Designing a nanobody against a Burkholderia metal ABC transporter ATPase

The target, a Burkholderia metal ABC transporter ATPase or possibly one domain of it: MGIWMQIAYFGFAGSTQLEAEASIHLMSLEQFSTHLAGCHLAIEAMDASTRQPRYDVRLDLIMRNGEFRPVPHMTGADPMDALERAFDLAERQLATTAGTGTHENRR

The starting binder, a 122-residue nanobody: QVQLQESGGGLVQAGGSLRLSCAASGTISSIAVSGWYRQAPGKEREFVATIFSGGNTNYADSVKGRFTISRDNAKNTVYLQMNSLKPEDTAVYYCAVRLWERASDYNDDPYWGQGTQVTVSS

A model of the two together, with the target as the first chain:
């Protein structure tokens, strides 16, 4: 059972390279597929009127139980780097949830 | 900015069927995910089903095989077909949607409907 992703671009047209990179990073989340249903990835070019726009990456995790878990936004001049940092944080957040949820006594 | 109107709830005998509708209106740029949730008296709200803009669906284990979520994009309406209903399905059913958001938008709250009562008698 795979993890689903949708990507939206704001302020620029995106690229095949960004799509491919996002797909590669999504694969690192497949280990959480029993809890993670999919994600929404929004990439926005900020200050598009400047010669060196910055990018903001928003990654929303959608859990199989219907919960939405936004990842803190990642920004930078290189959208590939911001994308990588967003997925790295998502992986850490998901790993923390998986480690805390199942064997805690009620105390 | 977005209004959700649920309909189709009611009283039905166990084993019966109901179809819930959730019509979205207002300023709708695009709906990224729509979902159904339910809350029985004295219990926490629980997830029932979601449908993503790309068509993928996800269901709570308690309803798999009995409930089907679908949508009509032309009407901005999402449906929940509920078959083989059980008394345990008795609850207020809520529709929720999340729009595609710009990365610069830090609000992550979904829009919620008012709810529609479903009562399944034994």
């Amino acid at each position: 059972m795979g993890i689903w992703m949708q990507i939206a671009y704001f302020g620029f047209a995106g690229s095949t390279q960004l799509e491919a990179e996002a797909s590669i990073h999504l694969m690192s989340l497949e280990q959480f597929s029993t809890h993670l249903a999919g994600c929404h990835l929004a990439i926005e070019a900020m200050d598009a009127s400047t010669r060196q726009p910055r990018y903001d990456v928003r990654l929303d995790l959608i859990m199989r139980n219907g919960e939405f878990r936004p990842v803190p936004h990642m920004t930078g001049a290189d959208p590939m780097d911001a994308l990588e940092r967003a997925f790295d944080l998502a992986e850490r957040q998901l790993a923390t949830t998986a480690g805390t949820g199942t064997h805690e006594n009620r105390r | 900015q977005v209004q959700l109107q649920e309909s189709g709830g009611g009283l039905v005998q166990a084993g019966g069927s109901l179809r819930l509708s959730c019509a979205a209106s207002g300023t709708i740029s695009s709906i990224a995910v729509s979902g159904w949730y339910r809350q029985a008296p004295g219990k926490e709200r629980e997830f029932v089903a979601t449908i993503f803009s790309g068509g993928n669906t996800n269901y709570a284990d308690s309803v798999k095989g009995r409930f089907t979520i679908s949508r009509d994009n032309a009407k901005n309406t999402v449906y929940l077909q509920m078959n083989s209903l059980k008394p345990e399905d008795t609850a207020v059913y809520y529709c929720a949607v999340r729009l595609w958001e710009r990365a610069s938008d830090y609000n992550d709250d979904p829009y919620w409907g008012q709810g529609t009562q479903v009562t399944v008698s034994s």

The site lies mostly on the target's strands, from Trp4 and Gln6 across His40 and Phe68 to Phe10 and Glu44, with a loop around Arg64 at one edge. The nanobody meets it with all three CDR loops and some framework. Residues are numbered sequentially along each chain, not by an antibody scheme. All structures and effects here come from computation, not experiment. Each variant mutates the template, meaning the best binder so far, and is compared with it.

1. Versus the starting template, the Asn58→Leu variant in CDR2 is predicted to be a much stronger binder. Asn58 lies against the target's Arg64 and hydrogen-bonds to its backbone, whereas leucine rests on the target's Trp4 and Ala37. That nonpolar patch plausibly suits leucine well enough to outweigh the lost bond, along with another from the binder's Ser53 to the target's Gln6. Leu58 joins the template.

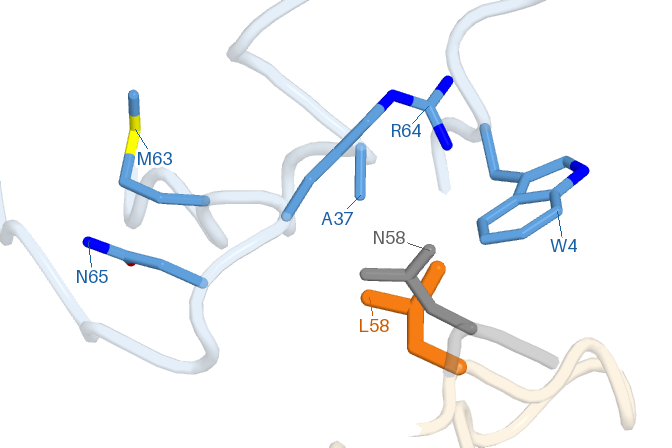
Asn58→Leu near the target's Trp4, Ala37 and Arg64, with the old side chain gray, the new one orange and target residues blue. Throughout, dashed lines are the polar contacts of just the one model drawn; the discussion ignores those that don't recur across predictions.

2. With Asn56→Trp in CDR2 and Tyr106→Asn in CDR3, predicted affinity sinks far below the template's. Tryptophan touches the target's Trp4, as asparagine already does, while Asn106 gives up tyrosine's contact with the target's Arg58. The binder's Asp108 also leaves the target's Pro70. New hydrogen bonds from CDR2 to the target's Gln6 evidently do not compensate, and neither mutation can be blamed alone.

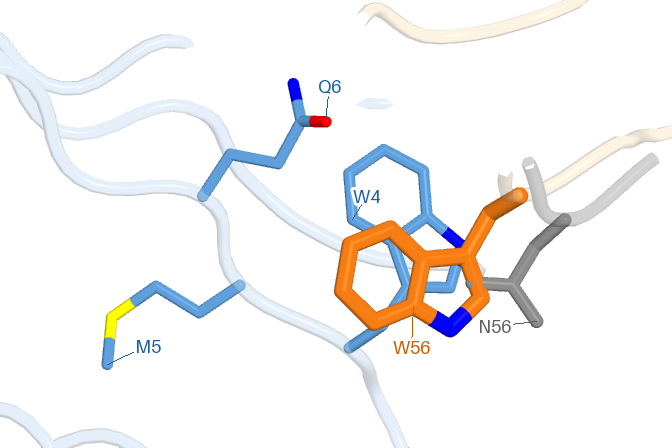
Asn56→Trp beside the target's Trp4, Met5 and Gln6.

3. As for Asn56→Tyr alone, the binder is expected to end up binding worse. Tyrosine keeps the contact with the target's Trp4, and the binder's Ser53 regains its hydrogen bond to the target's Gln6. The contacts do not explain the decline.

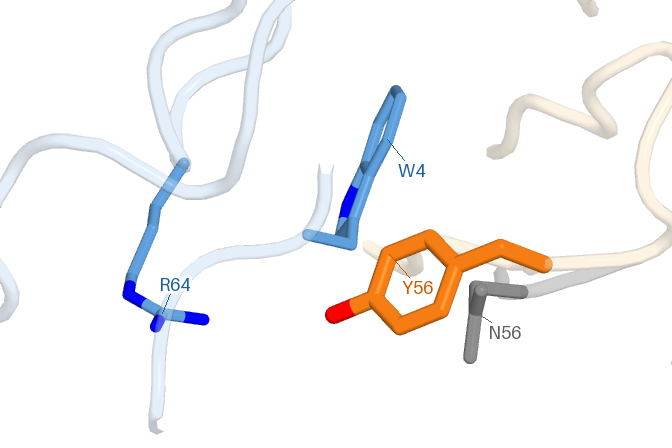
Asn56→Tyr with the target's Trp4 and Arg64.

4. Pair Asn56→Leu with Arg102→His in CDR3, and the modelled binding is weaker than the template's. The nanobody adopts a different pose, with residue 56 leaving the target's Trp4 for Gln17 and Met80. Arg102 lies against the target's Phe10 and forms a salt bridge with Glu44, but histidine finds no stable partner. Losing that anchor may contribute to the move.

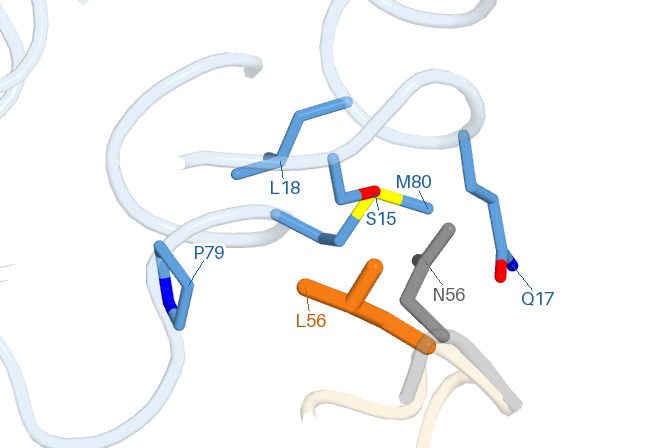
Asn56→Leu near the target's Gln17 and Met80, with the old binder laid onto the new pose.

5. The variant combining Ser53→Leu in CDR2 with Arg102→His, modelled in complex with the target, is seemingly a weaker binder. Serine only grazes the target's Gln6 and His40, and leucine merely brushes Gln6. His102 stays against the target's Phe10 and Glu44, but the salt bridge becomes a hydrogen bond. A shorter, mostly neutral side chain is probably a poorer partner for glutamate, though Leu53 may share the cost.

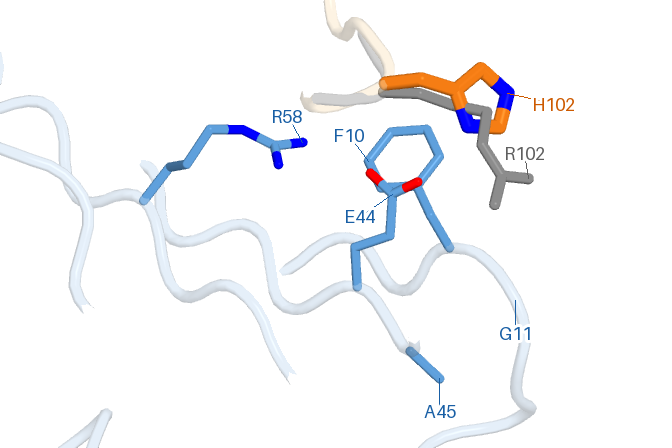
Arg102→His with the target's Phe10, Glu44 and Arg58.

6. Versus the template, the Leu58→Ile and Arg102→Leu variant is predicted to be a far weaker binder. No reliable pose emerges, so the new contacts are unknown. Chemically, Leu102 cannot form a salt bridge with the target's Glu44, and isoleucine changes the shape that rests on the target's Trp4 and Ala37. Either could matter.

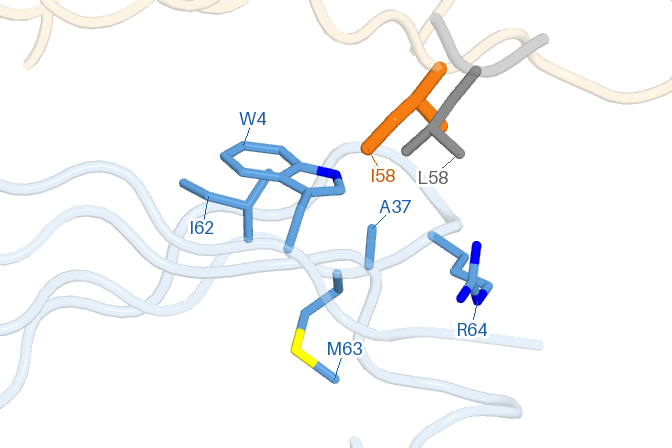
Leu58→Ile near the target's Trp4, Ala37 and Arg64.

7. With Asn56→Tyr and Glu101→Val in CDR3, affinity probably rises above the template's. Tyr56 now reaches the target's Gln6 as well as Trp4, and Val101 leans on the target's Arg58, replacing Glu101's backbone hydrogen bond. Elsewhere, the binder's Gly54 bonds to the target's Gln6, Leu58 meets Arg64 and Trp100 meets Phe10, while its Val33, Tyr106 and Asp108 each give up a contact. Val101 is the only difference from variant 3, so it earns the credit alongside Tyr56, perhaps by seating CDR3 better. Both mutations are carried forward.

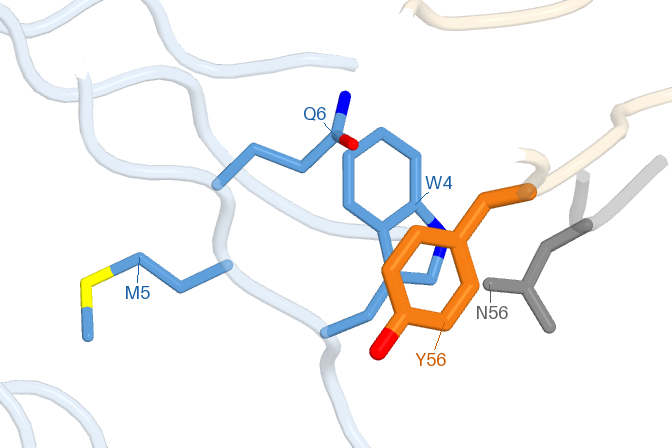
Asn56→Tyr against the target's Trp4 and Gln6, with Met5 nearby.

8. As for Gly54→Gln in CDR2, the prediction is worse binding. Glutamine keeps glycine's backbone hydrogen bond to the target's Gln6 and adds packing there. Far away, however, the binder's Tyr106 loses a hydrogen bond to the target's Asp56. The local contacts give no reason for the drop.

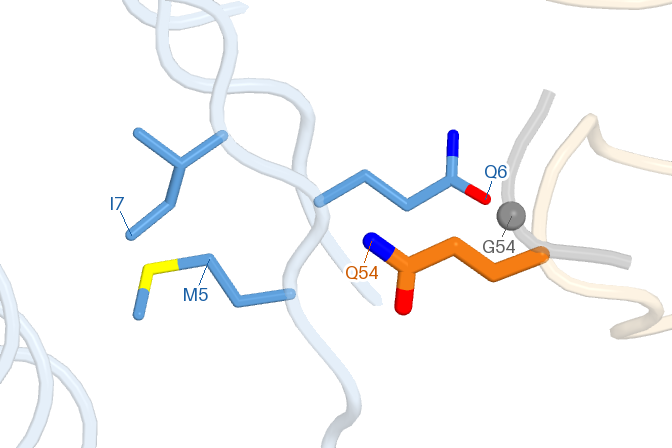
Gly54→Gln beside the target's Met5, Gln6 and Ile7.

9. Combine Thr50→Met, also in CDR2, with Gly54→Gln, and the variant is computed to bind tighter than the template. Threonine has no lasting contact, but methionine reaches the target's Gly66 and Phe68. Gln54 behaves as in variant 8, while the binder's Val33 returns to the target's His40 and the Ser53 backbone bonds to Gln6. Met50 is all that separates the two variants, and its long, flexible, nonpolar side chain likely fills space that threonine leaves empty. Both mutations enter the template.

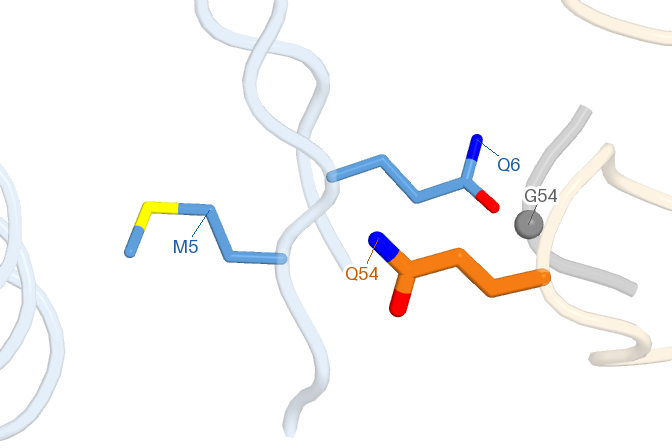
Gly54→Gln next to the target's Met5 and Gln6.

10. The variant with Ala32→Leu in CDR1 and Leu58→Phe is, as modelled, a much weaker binder. Alanine hardly reaches the target, whereas Leu32 presses on its His40. Phe58 keeps leucine's partners, the target's Ala37 and Arg64. Despite gains at the target's Gly66 and Phe68, the binder's Val33 loses His40, and Ser53 and Gln54 lose their backbone bonds to Gln6. The added bulk may push CDR2 out of place.

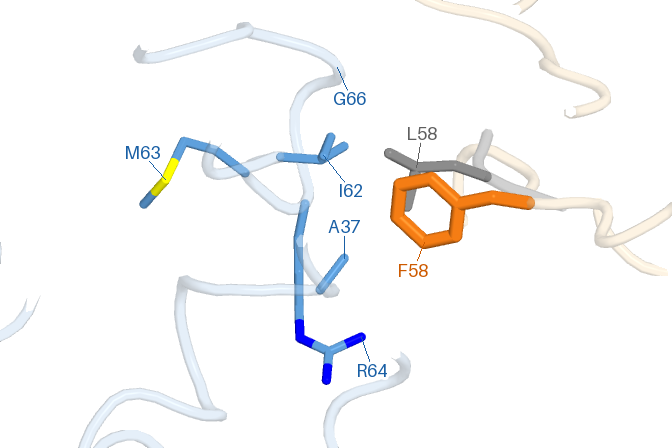
Leu58→Phe among the target's Ala37, Ile62 and Arg64.

11. Versus the template, the variant with Tyr56→Asp and Arg98→Asn in CDR3 is probably a far weaker binder. The binder's new Asp56 still touches the target's Trp4 but no longer Gln6, and Asn98 remains against the target's Phe68. Both side chains are smaller and likely cover these rings less well, and the pair makes the binder more negative. Their effects cannot be separated.

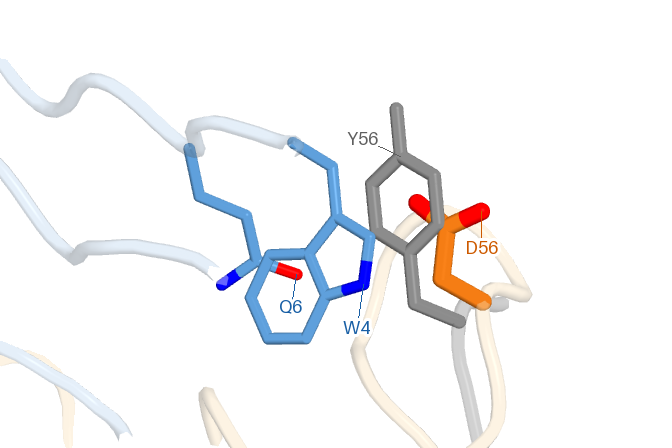
Tyr56→Asp with the target's Trp4 and Gln6.

12. The Tyr56→Leu variant's predicted affinity falls below the template's. Leucine holds on to the target's Trp4 but loses Gln6. The binder's Val33 also leaves the target's His40, and Ser53 loses its backbone bond to Gln6. In this template, tyrosine's reach seems to help seat CDR2, although variant 3 shows that its value depends on the rest of the binder.

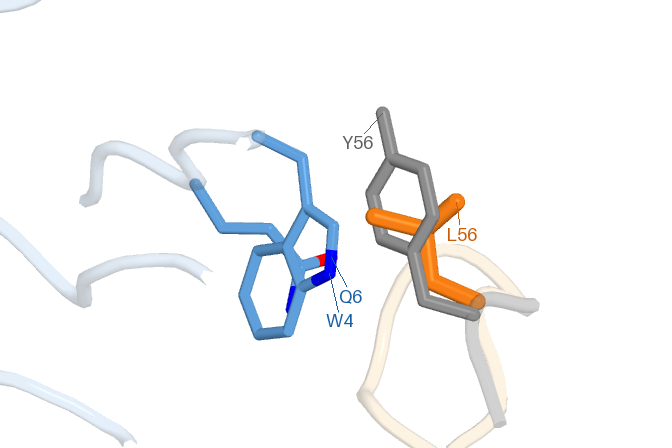
Tyr56→Leu with the target's Trp4 and Gln6.

13. As for Ser104→Asp and Tyr106→Lys, both in CDR3, the binder is expected to bind about as well as before. Serine only skims the target's Glu44 and tyrosine rests on its His73, while neither replacement makes a steady contact. The target's Gln6 loses the binder's Tyr56 but gains Ala32 and Phe52. Both mutated positions appear peripheral, and the template stays as it is.

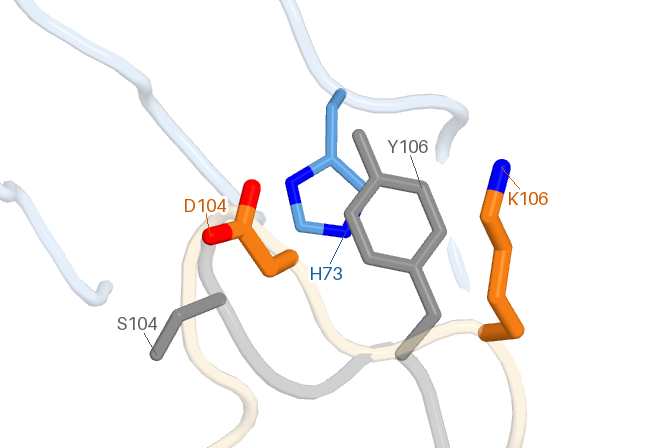
Tyr106→Lys and Ser104→Asp, shown with the target's His73.

14. Set the Tyr106→Ile variant against the template, and the two are predicted to bind about the same. Isoleucine drops the contact with the target's His73 and nothing else changes, which suggests that this contact contributes little. Tyr106 is retained.

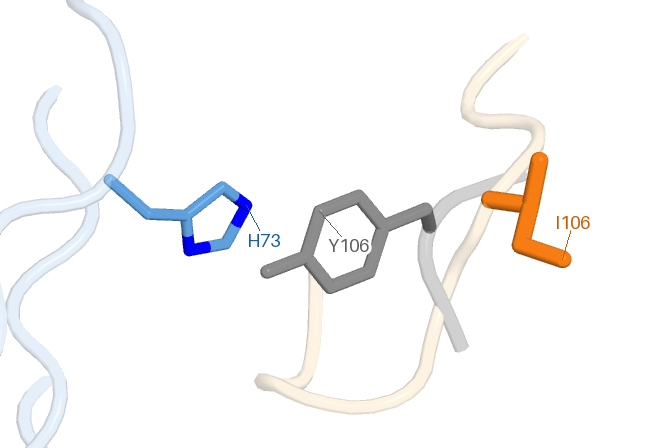
Tyr106→Ile near the target's His73.

15. The variant with Tyr106→His and Asp108→Trp in CDR3 appears in the model to be a weaker binder. Histidine scarcely reaches the target's His73. Trp108 lies on the target's Arg58 and Asp60, replacing aspartate's salt bridge with Arg58. The binder's Ala103 and Ser104 gain contacts, but Trp100 leaves the target's Phe10 and Val101 leaves its Arg58. Since position 106 tolerates isoleucine, the lost charge pair and added bulk at 108 are the likelier causes.

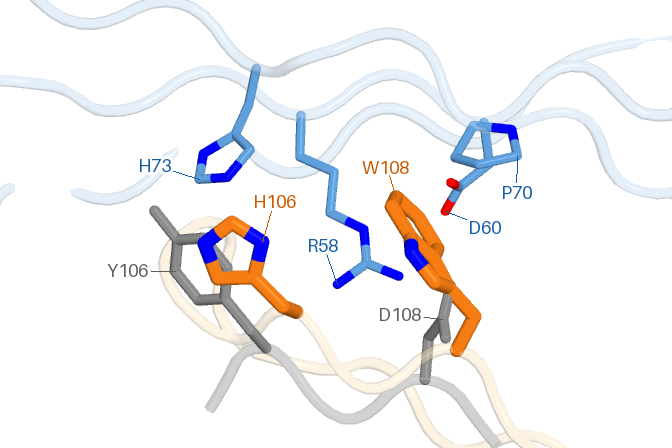
Asp108→Trp and Tyr106→His with the target's Arg58, Asp60, Pro70 and His73.

16. Versus the template, the Ala32→Val and Leu58→Ile variant is computed to be a far weaker binder. Val32 makes a firmer contact with the target's His40, and Ile58 still meets its Ala37 and Arg64, but the pose shifts. The binder's Phe52 loses the target's His40, while Gln54 loses its backbone bond to Gln6 and Tyr56 its packing there. As in variant 10, crowding at 32 or a changed shape at 58 could be displacing CDR2.

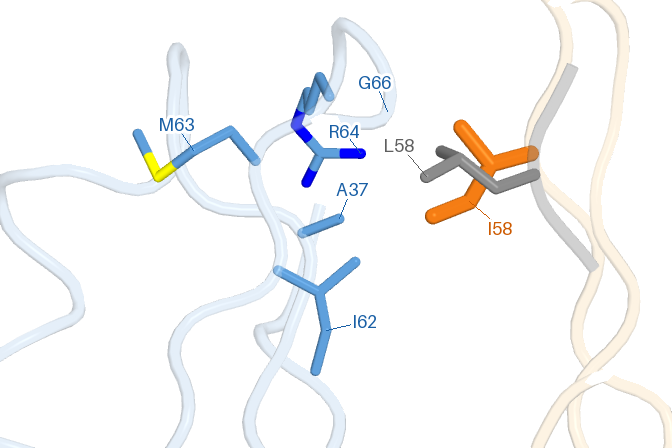
Leu58→Ile among the target's Ala37, Ile62 and Arg64.

The best design is variant 9, carrying Thr50→Met, Gly54→Gln, Asn56→Tyr, Asn58→Leu and Glu101→Val. Its interface is modelled with confidence, and it is predicted to bind far better than the starting nanobody.

Its sequence: QVQLQESGGGLVQAGGSLRLSCAASGTISSIAVSGWYRQAPGKEREFVAMIFSQGYTLYADSVKGRFTISRDNAKNTVYLQMNSLKPEDTAVYYCAVRLWVRASDYNDDPYWGQGTQVTVSS

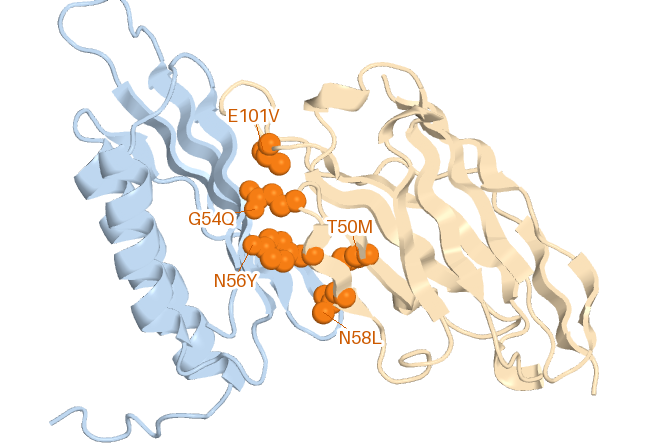
The whole final complex, with the target pale blue, the binder pale orange and the side chains that differ from the start as orange spheres.

So what does this target want? At the CDR2 end, the predictions favor well-fitted nonpolar side chains: leucine at binder position 58 by the target's Ala37 and Arg64, and methionine at 50 over its Gly66 and Phe68. Once Val101 is present, tyrosine at 56 does better than leucine, spanning the target's Trp4 and Gln6. The backbone at binder positions 53 and 54 hydrogen-bonds to that same Gln6, though glutamine at 54 shows no benefit of its own.

In CDR3, the predictions favor valine at 101 and keeping the charge pairs, Arg102 with the target's Glu44 and Asp108 with the target's Arg58. The binder's Trp100, Phe52, Val33 and Phe47 also carry the modelled interface but are never varied. Position 106 looks tolerant in the final template, and 104 may be too.

The changes to avoid are removing those charges or Arg98, enlarging Ala32, and swapping Leu58 for isoleucine or phenylalanine. Each appears only in paired mutations, so these cautions are provisional.